Changes to a minibinder against a bacterial orphan protein

A methionine in a loop of the target, a bacterial orphan protein, offers its flexible, hydrophobic side chain to the binder. Around it lie a leucine, two glutamates and the face of a helix. The binder has 64 residues and meets this site with two helices and the loop between them.

Target sequence: MVSKPNQIQTTSQYGLGDPDARFCVYVANRPPMLEYQALAQIQPLCRGEIALINQACGNGWRKVFNVYAKLLFALPQTPLFTFHQHAASWQDYRDSRLLQNGSDTALLFSAPQLEPVTDRIHIIAGRTFAKALLEQGLAAQLQWLTAEFAIDKRQRLLVCPYFDYRQLNNEKIDYLVSLIRQLETF

Starting binder: DRAERIRIMIEVLEIALENGGRYPSLNPSSPDGLEDLSPGERRRRTKQINAALAILRAMLRALE

Predicted complex (target, then binder):
């Protein structure tokens, strides 16, 4: 057995959302506002703060939040995934719960911390970012299912396209939901 | 705390408005320690910052 010498194990995680989130999405870039560029922790958002980021950081971030909320609302309601219970629509969920304290959701700018005895689900948004993380020592054994989607069931880890309507359209969201369901069953 | 965090964000954005919409830059070649933005980029940023300030001030009122 060969150990990887440059394993990525950050001592802290930083991003937006619930510090105790089980549903974790990882993106390569931070919103270009000083508050978010300087984060050293997982910061819960306040009500209205998604609209703030949309206004201050540009339309690309609006797409990220919209796609995130759409994904959560495409998940079937199960004891593990109760996002439907908190809002009547994905738009209402985006505005009232997404990435807030207690939401069970996070958008992280640090590398995944993969621990074998956690019920967290890790989703790396972007094939290029996922490959960079592997080169930096992310301890994952990805099985590439398509050019854009990969899975490591042991680590409860998925790779998908970036959160942009053109890259992660509704059909691909449905496929991603099916992959998330595979992690849930074992 | 939330309110203090919002006040700090307001202050940072107000300072950026005074500087043509430019945030601090760590680039040592920056002529005044600020981002290198074109006049068009400064105008777009200024509109974005003013919209963000309106939201932040409403958020602060809701906490007070």
């Amino acid at each position: 057995m060969v150990s990887k010498p440059n394993q990525i194990q950050t001592t802290s995680q930083y991003g937006l959302g619930d510090p105790d989130a089980r549903f974790c999405v990882y993106v390569a870039n931070r919103p270009p506002m000083l508050e978010y560029q300087a984060l050293a922790q997982i910061q819960p958002l306040c009500r209205g703060e998604i609209a703030l980021i949309n206004q201050a950081c540009g339309n690309g971030w609006r797409k990220v939040f919209n796609v995130y909320a759409k994904l959560l609302f495409a998940l079937p309601q199960t004891p593990l995934f109760t996002f439907h219970q908190h809002a009547a629509s994905w738009q209402d969920y985006r505005d009232s719960r997404l990435l807030q304290n207690g939401s069970d959701t996070a958008l992280l700018f640090s590398a995944p911390q993969l621990e074998p005895v956690t019920d967290r689900i890790h989703i790396i948004a972007g094939r290029t970012f996922a490959k960079a993380l592997l080169e930096q020592g992310l301890a994952a054994q990805l099985q590439w299912l398509t050019a854009e989607f990969a899975i490591d069931k042991r680590q409860r880890l998925l790779v998908c396209p970036y959160f942009d309507y053109r890259q992660l359209n509704n059909e691909k969201i449905d496929y991603l939901v099916s992959l998330i369901r595979q992690l849930e069953t074992f | 705390d939330r309110a203090e965090r919002i006040r700090i964000m307001i202050e940072v954005l107000e300072i950026a408005l005074e500087n043509g919409g430019r945030y601090p830059s760590l680039n040592p070649s920056s002529p005044d320690g600020l981002e290198d933005l074109s006049p068009g980029e400064r105008r777009r940023r200024t509109k974005q910052i003013n919209a963000a300030l309106a939201i932040l001030r409403a958020m602060l009122r809701a906490l007070e």

All structures here are computational predictions, and the outcomes are scores of their interfaces, not measurements. Each trial is made on the baseline, the best design so far, and compared with it.

1. M59H changes a methionine in binder helix 2 that packs against target E49. The variant scores far below the baseline and has no reliable binding pose. A rigid, polar ring may be unable to lie along the glutamate as methionine does.

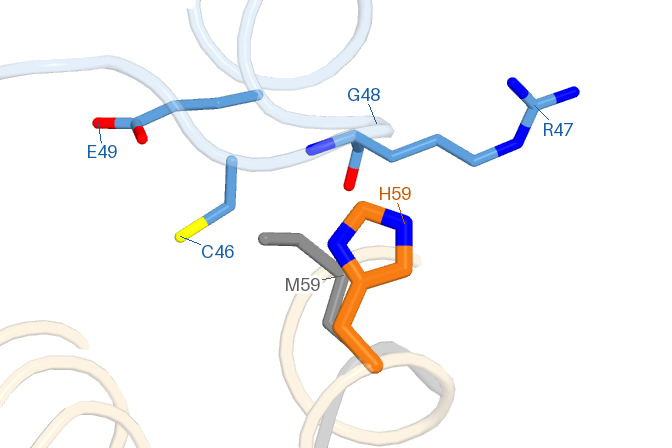
M59H, overlaid on the baseline pose near target G48 and E49, with the old side chain gray, the new one orange and target residues blue. Dashes in these pictures mark polar contacts in a single prediction; the description keeps to bonds found in a majority of the models.

2. Y23V replaces a tyrosine in the binder's loop that rests on target M33. The change is predicted to be very harmful, and the model no longer places the binder with confidence. Valine is probably too short to cover the methionine as an aromatic ring can.

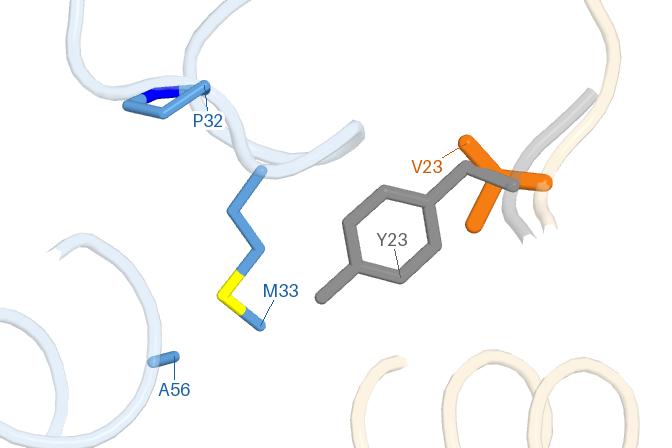
Y23V, overlaid on the baseline pose beside target P32, M33 and A56.

3. R5E reverses a charge in binder helix 1, where the arginine forms salt bridges with target E35 and E49 and lies against Q43. This is predicted to be severely damaging. No dependable pose emerges, plausibly because a third carboxylate repels the two that arginine bridged.

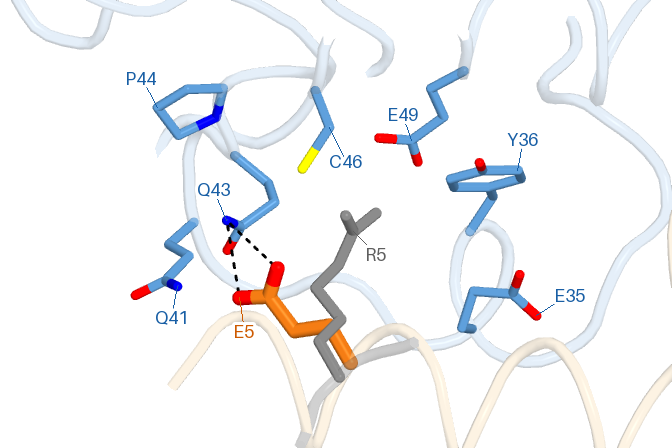
R5E near target E35, Q43 and E49.

4. R5Q, A52L and L56I come together. Binder R5 bridges the two glutamates, A52 grazes target L52, Q55 and A56, and L56 packs on target L52. The variant falls far below the baseline, with its pose uncertain. Lost charge and crowding along helix 2 are both possible causes.

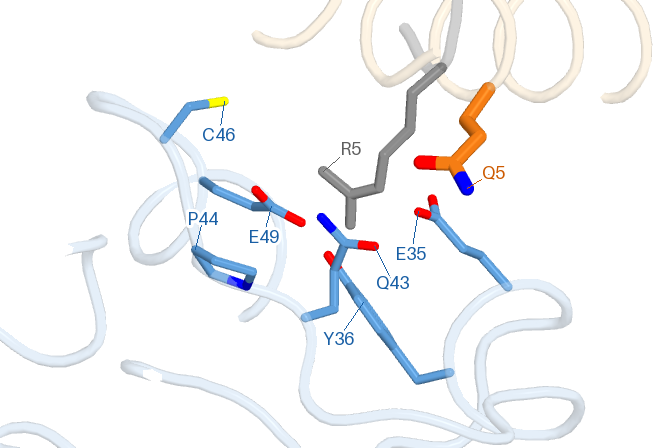
R5Q near target E35, Q43 and E49.

5. N50H changes a helix 2 residue with no lasting target contact. It scores above the baseline and is carried forward. The histidine makes no steady contact either, so the contacts do not explain the gain.

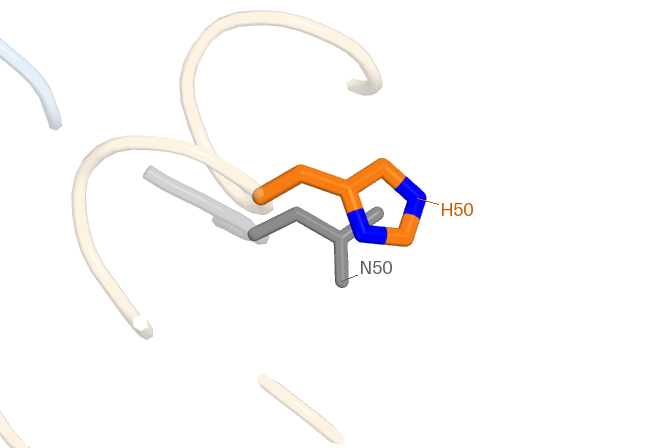
N50H, with no target residue close enough to draw.

6. M9D, L26A and L56H alter three hydrophobic binder residues. M9 touches target M33, E35 and L52, loop residue L26 touches L34, Q37 and A38, and L56 touches L52. The set is predicted to be highly damaging and yields no trustworthy pose. Stripping nonpolar surface and putting an acid near E35 could both contribute.

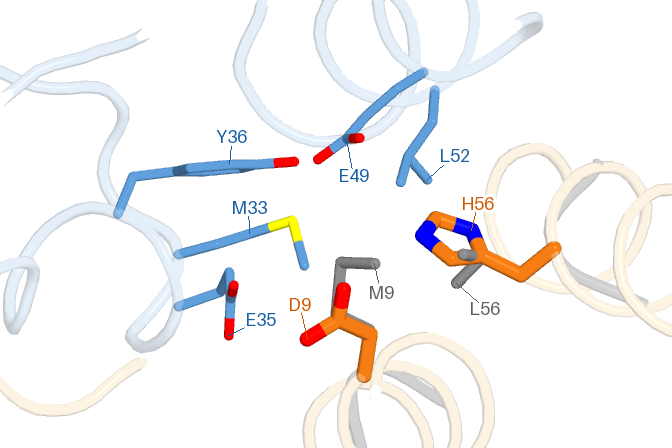
M9D and L56H, overlaid on the baseline pose near target M33, E35, E49 and L52.

7. G40A adds a methyl group in helix 2, where the glycine has no consistent contact with the target. The change is predicted to be harmless but brings no gain, so the baseline stays. Alanine likewise stays clear of the interface.

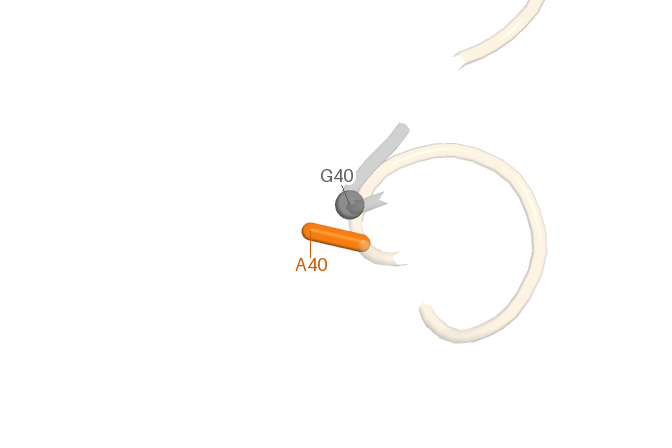
G40A, with no target residue within drawing range.

8. L56W enlarges the binder leucine that packs on target L52. The variant scores far below the baseline and lacks a credible pose. The indole is probably too bulky for the space between the helices.

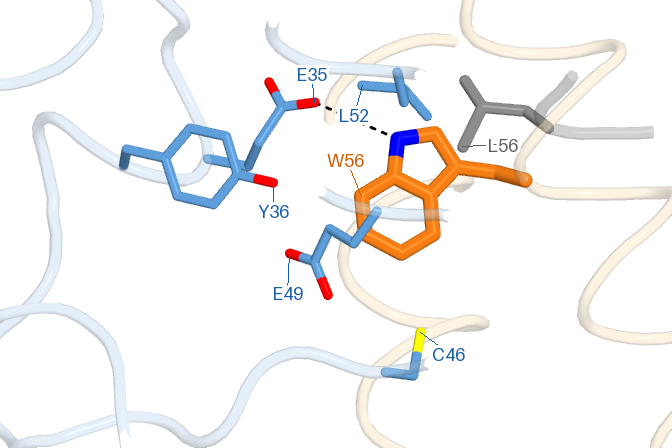
L56W near target Y36, E49 and L52.

9. V12E puts an acid in helix 1. The valine touched target L34 in the starting design but has no steady contact in this baseline. The change is predicted to be advantageous and is kept. E12 packs on target M33 and L34 and hydrogen bonds to the backbone of L34 and E35, while binder L26 loses contact with Q37. The carboxylate likely accepts bonds from exposed backbone NH groups, which valine cannot do.

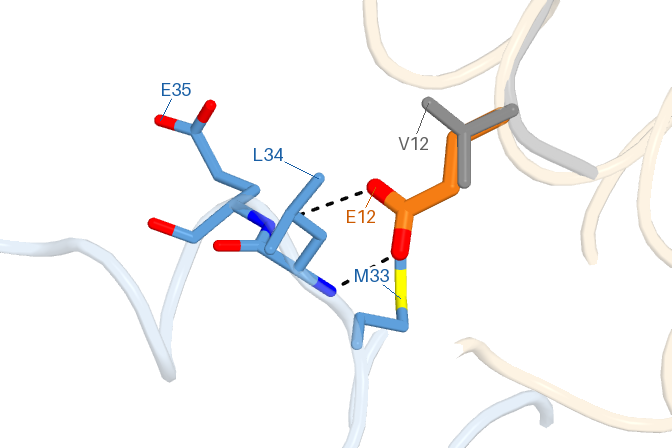
V12E beside target M33, L34 and E35.

10. E12K, Q48M and I55L are combined. Binder E12 holds the backbone of target L34 and E35, Q48 brushes Q55, and I55 packs on target A51, L52 and Q55. Together they score far below the baseline. K12 trades the backbone bonds for a salt bridge with E35, M48 reaches target C57 and G58, and L55 retains only A51. Binder L26 gains contact with L34 and Q37, but R5 loses E35 and Q43, and M59 loses E49. The weakening appears spread over both helices and cannot be assigned to one change.

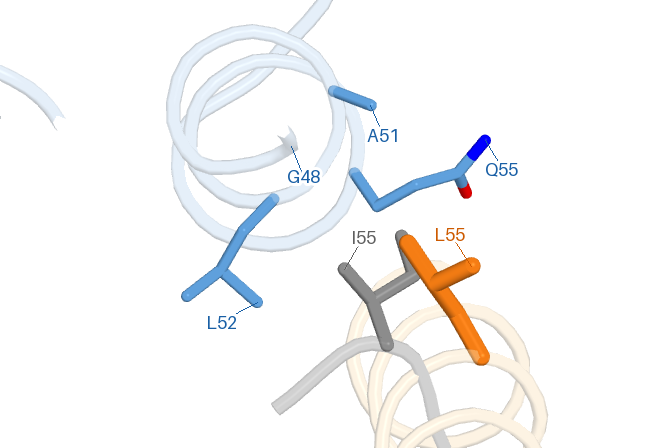
I55L near target A51, L52 and Q55.

11. E12R, on its own, replaces the glutamate bonded to the backbone of target L34 and E35. It is predicted to be harmful. R12 packs on both residues and forms a salt bridge with E35, and binder L26 regains Q37. However, the backbone bonds disappear, as does R5's bridge to E35. As with lysine, a cation here seems to compete with R5 while giving up the hydrogen bond acceptor.

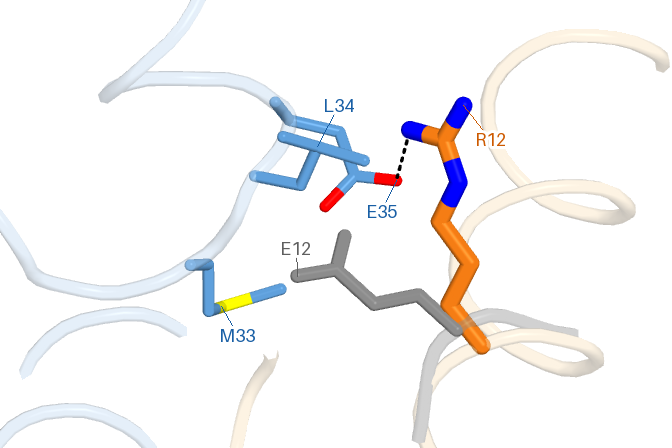
E12R beside target M33, L34 and E35.

12. R61A removes an arginine late in helix 2 that has no stable target contact. The change is predicted to be tolerated, scoring about level with the baseline, and is not kept. Alanine makes no steady contact either, consistent with a position outside the interface.

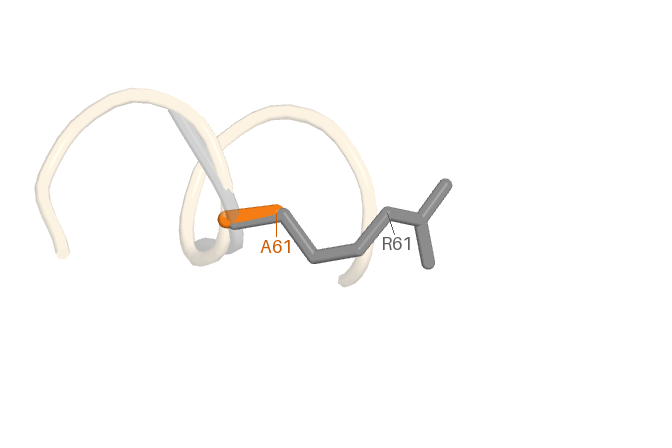
R61A, with no target residue near enough to show.

13. G40A, Q48R and A54E all fall in helix 2. Of the old residues, Q48 lightly touches target Q55 and the others have no steady contact. The variant scores above the baseline, and all three changes are carried forward. R48 packs on Q55 and hydrogen bonds to the backbone of target N54 and Q55, probably donating to carbonyls near the end of that helix. A40 and E54 stay off the interface. G40A was neutral alone, so R48 is a plausible contributor, but its effect is not isolated.

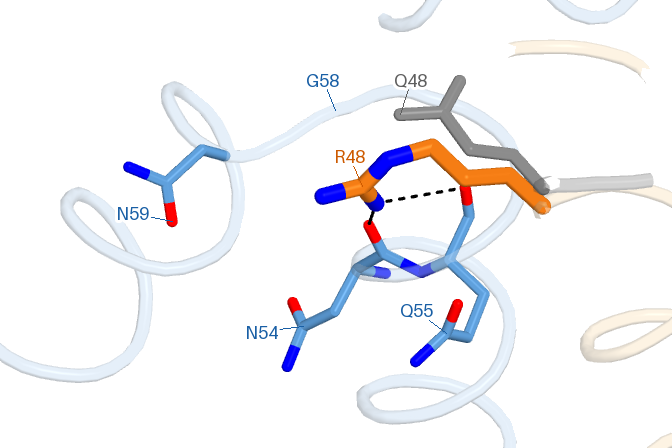
Q48R near target N54, Q55, G58 and N59.

14. R5Y, M9L and Y23L change three binder contacts. R5 bridges target E35 and E49, and M9 packs on M33, E35 and L52. Y23 now covers target P32, M33 and A56 and hydrogen bonds to the A56 backbone. The combination is predicted to be very harmful, leaving the pose unresolved. It removes both a charge and the loop's aromatic ring, and either loss could matter.

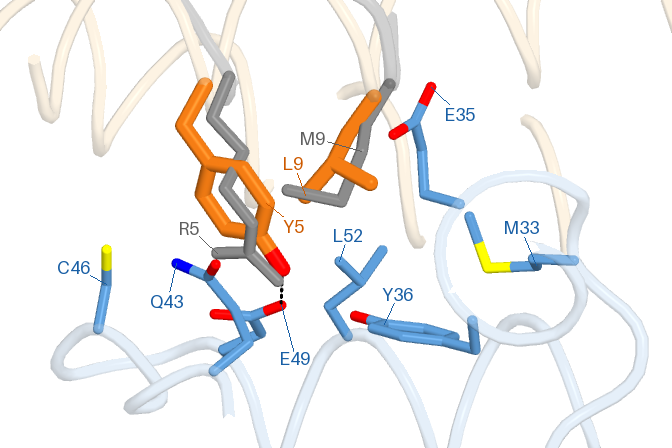
R5Y and M9L near target M33, E35, E49 and L52.

15. R5A truncates the arginine that bridges target E35 and E49 and packs on Q43. It scores below the baseline. A5 only grazes E35, and binder R2 takes over both salt bridges and the Q43 contact. Meanwhile, E12 loses its bond to the E35 backbone, Y23 loses M33, and R48 loses its bond to Q55. R2 seems to compensate in part, at the cost of fit elsewhere.

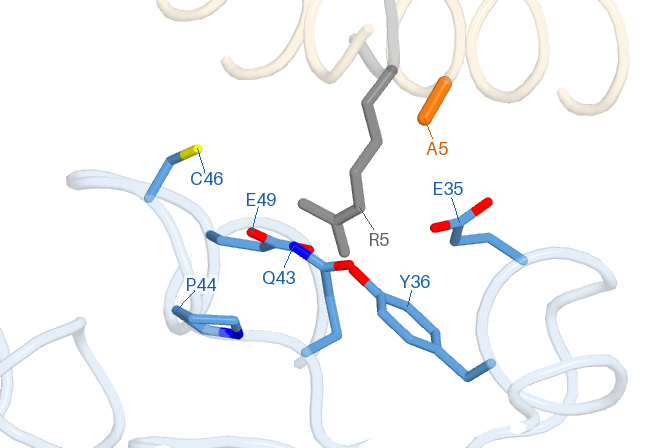
R5A near target E35, Q43 and E49.

16. R5S puts a small polar residue in place of the same bridging arginine. The change is predicted to be damaging. S5 hardly reaches target E35, and binder R2 picks up a bridge to E49 only. E12 again loses the E35 backbone and Y23 loses M33, suggesting that R5's reach and charge help seat the binder.

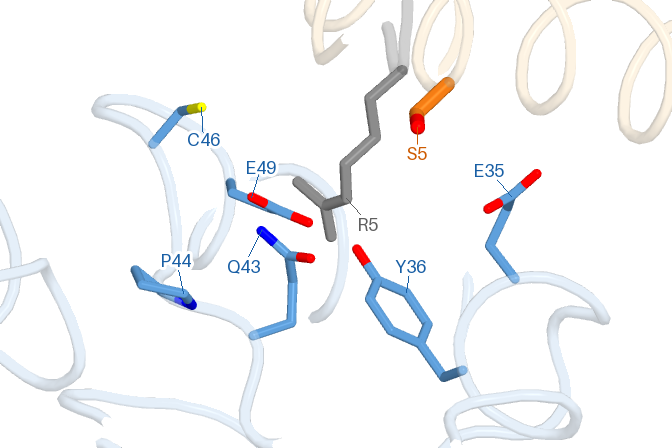
R5S near target E35, Q43 and E49.

17. E12I, L26A and L56Q are made together. Binder E12 bonds to the backbone of target L34 and E35, L26 skims Q37, and L56 packs on L52. The result scores far below the baseline, with no convincing pose. Isoleucine cannot make the backbone bonds and glutamine brings polarity to a nonpolar contact, though the effects cannot be separated.

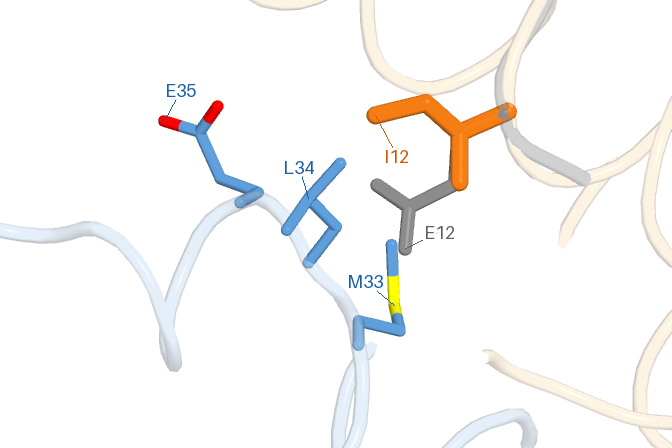
E12I, overlaid on the baseline pose beside target M33, L34 and E35.

The best design comes from trial 13 and carries V12E, G40A, Q48R, N50H and A54E. It scores far above the start, and its predicted interface is confident.

Final binder: DRAERIRIMIEELEIALENGGRYPSLNPSSPDGLEDLSPAERRRRTKRIHAALEILRAMLRALE

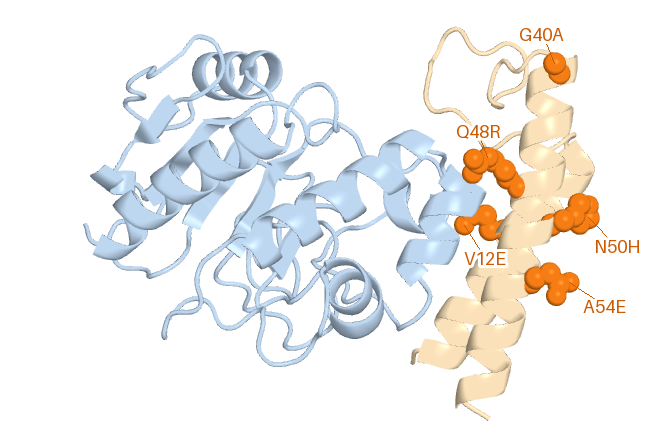
The final complex, with the target pale blue, the binder pale orange and side chains that differ from the start as orange spheres.

Against this target, the predictions favor a hydrophobic core with well-placed polar contacts around it. Binder M9, L13 and aromatic Y23 surround target M33. Binder I55 and L56 supply medium-sized aliphatic chains against target L52, and flexible M59 lies along G48 and E49. Among the polar positions, the predictions favor arginine at 5 to bridge target E35 and E49, and glutamate at 12 to bond with the backbone of L34 and E35. Arginine at 48 reaches the backbone of target N54 and Q55, though its benefit appears only alongside other changes. Histidine at 50 is favored for reasons the contacts do not reveal, and positions 40 and 61 accept alanine.

The predictions disfavor an acid or a small residue at binder position 5, a cation at 12, valine at 23, tryptophan at 56 and histidine at 59. They also argue against adding a salt bridge that costs backbone hydrogen bonds and displaces an existing bridge.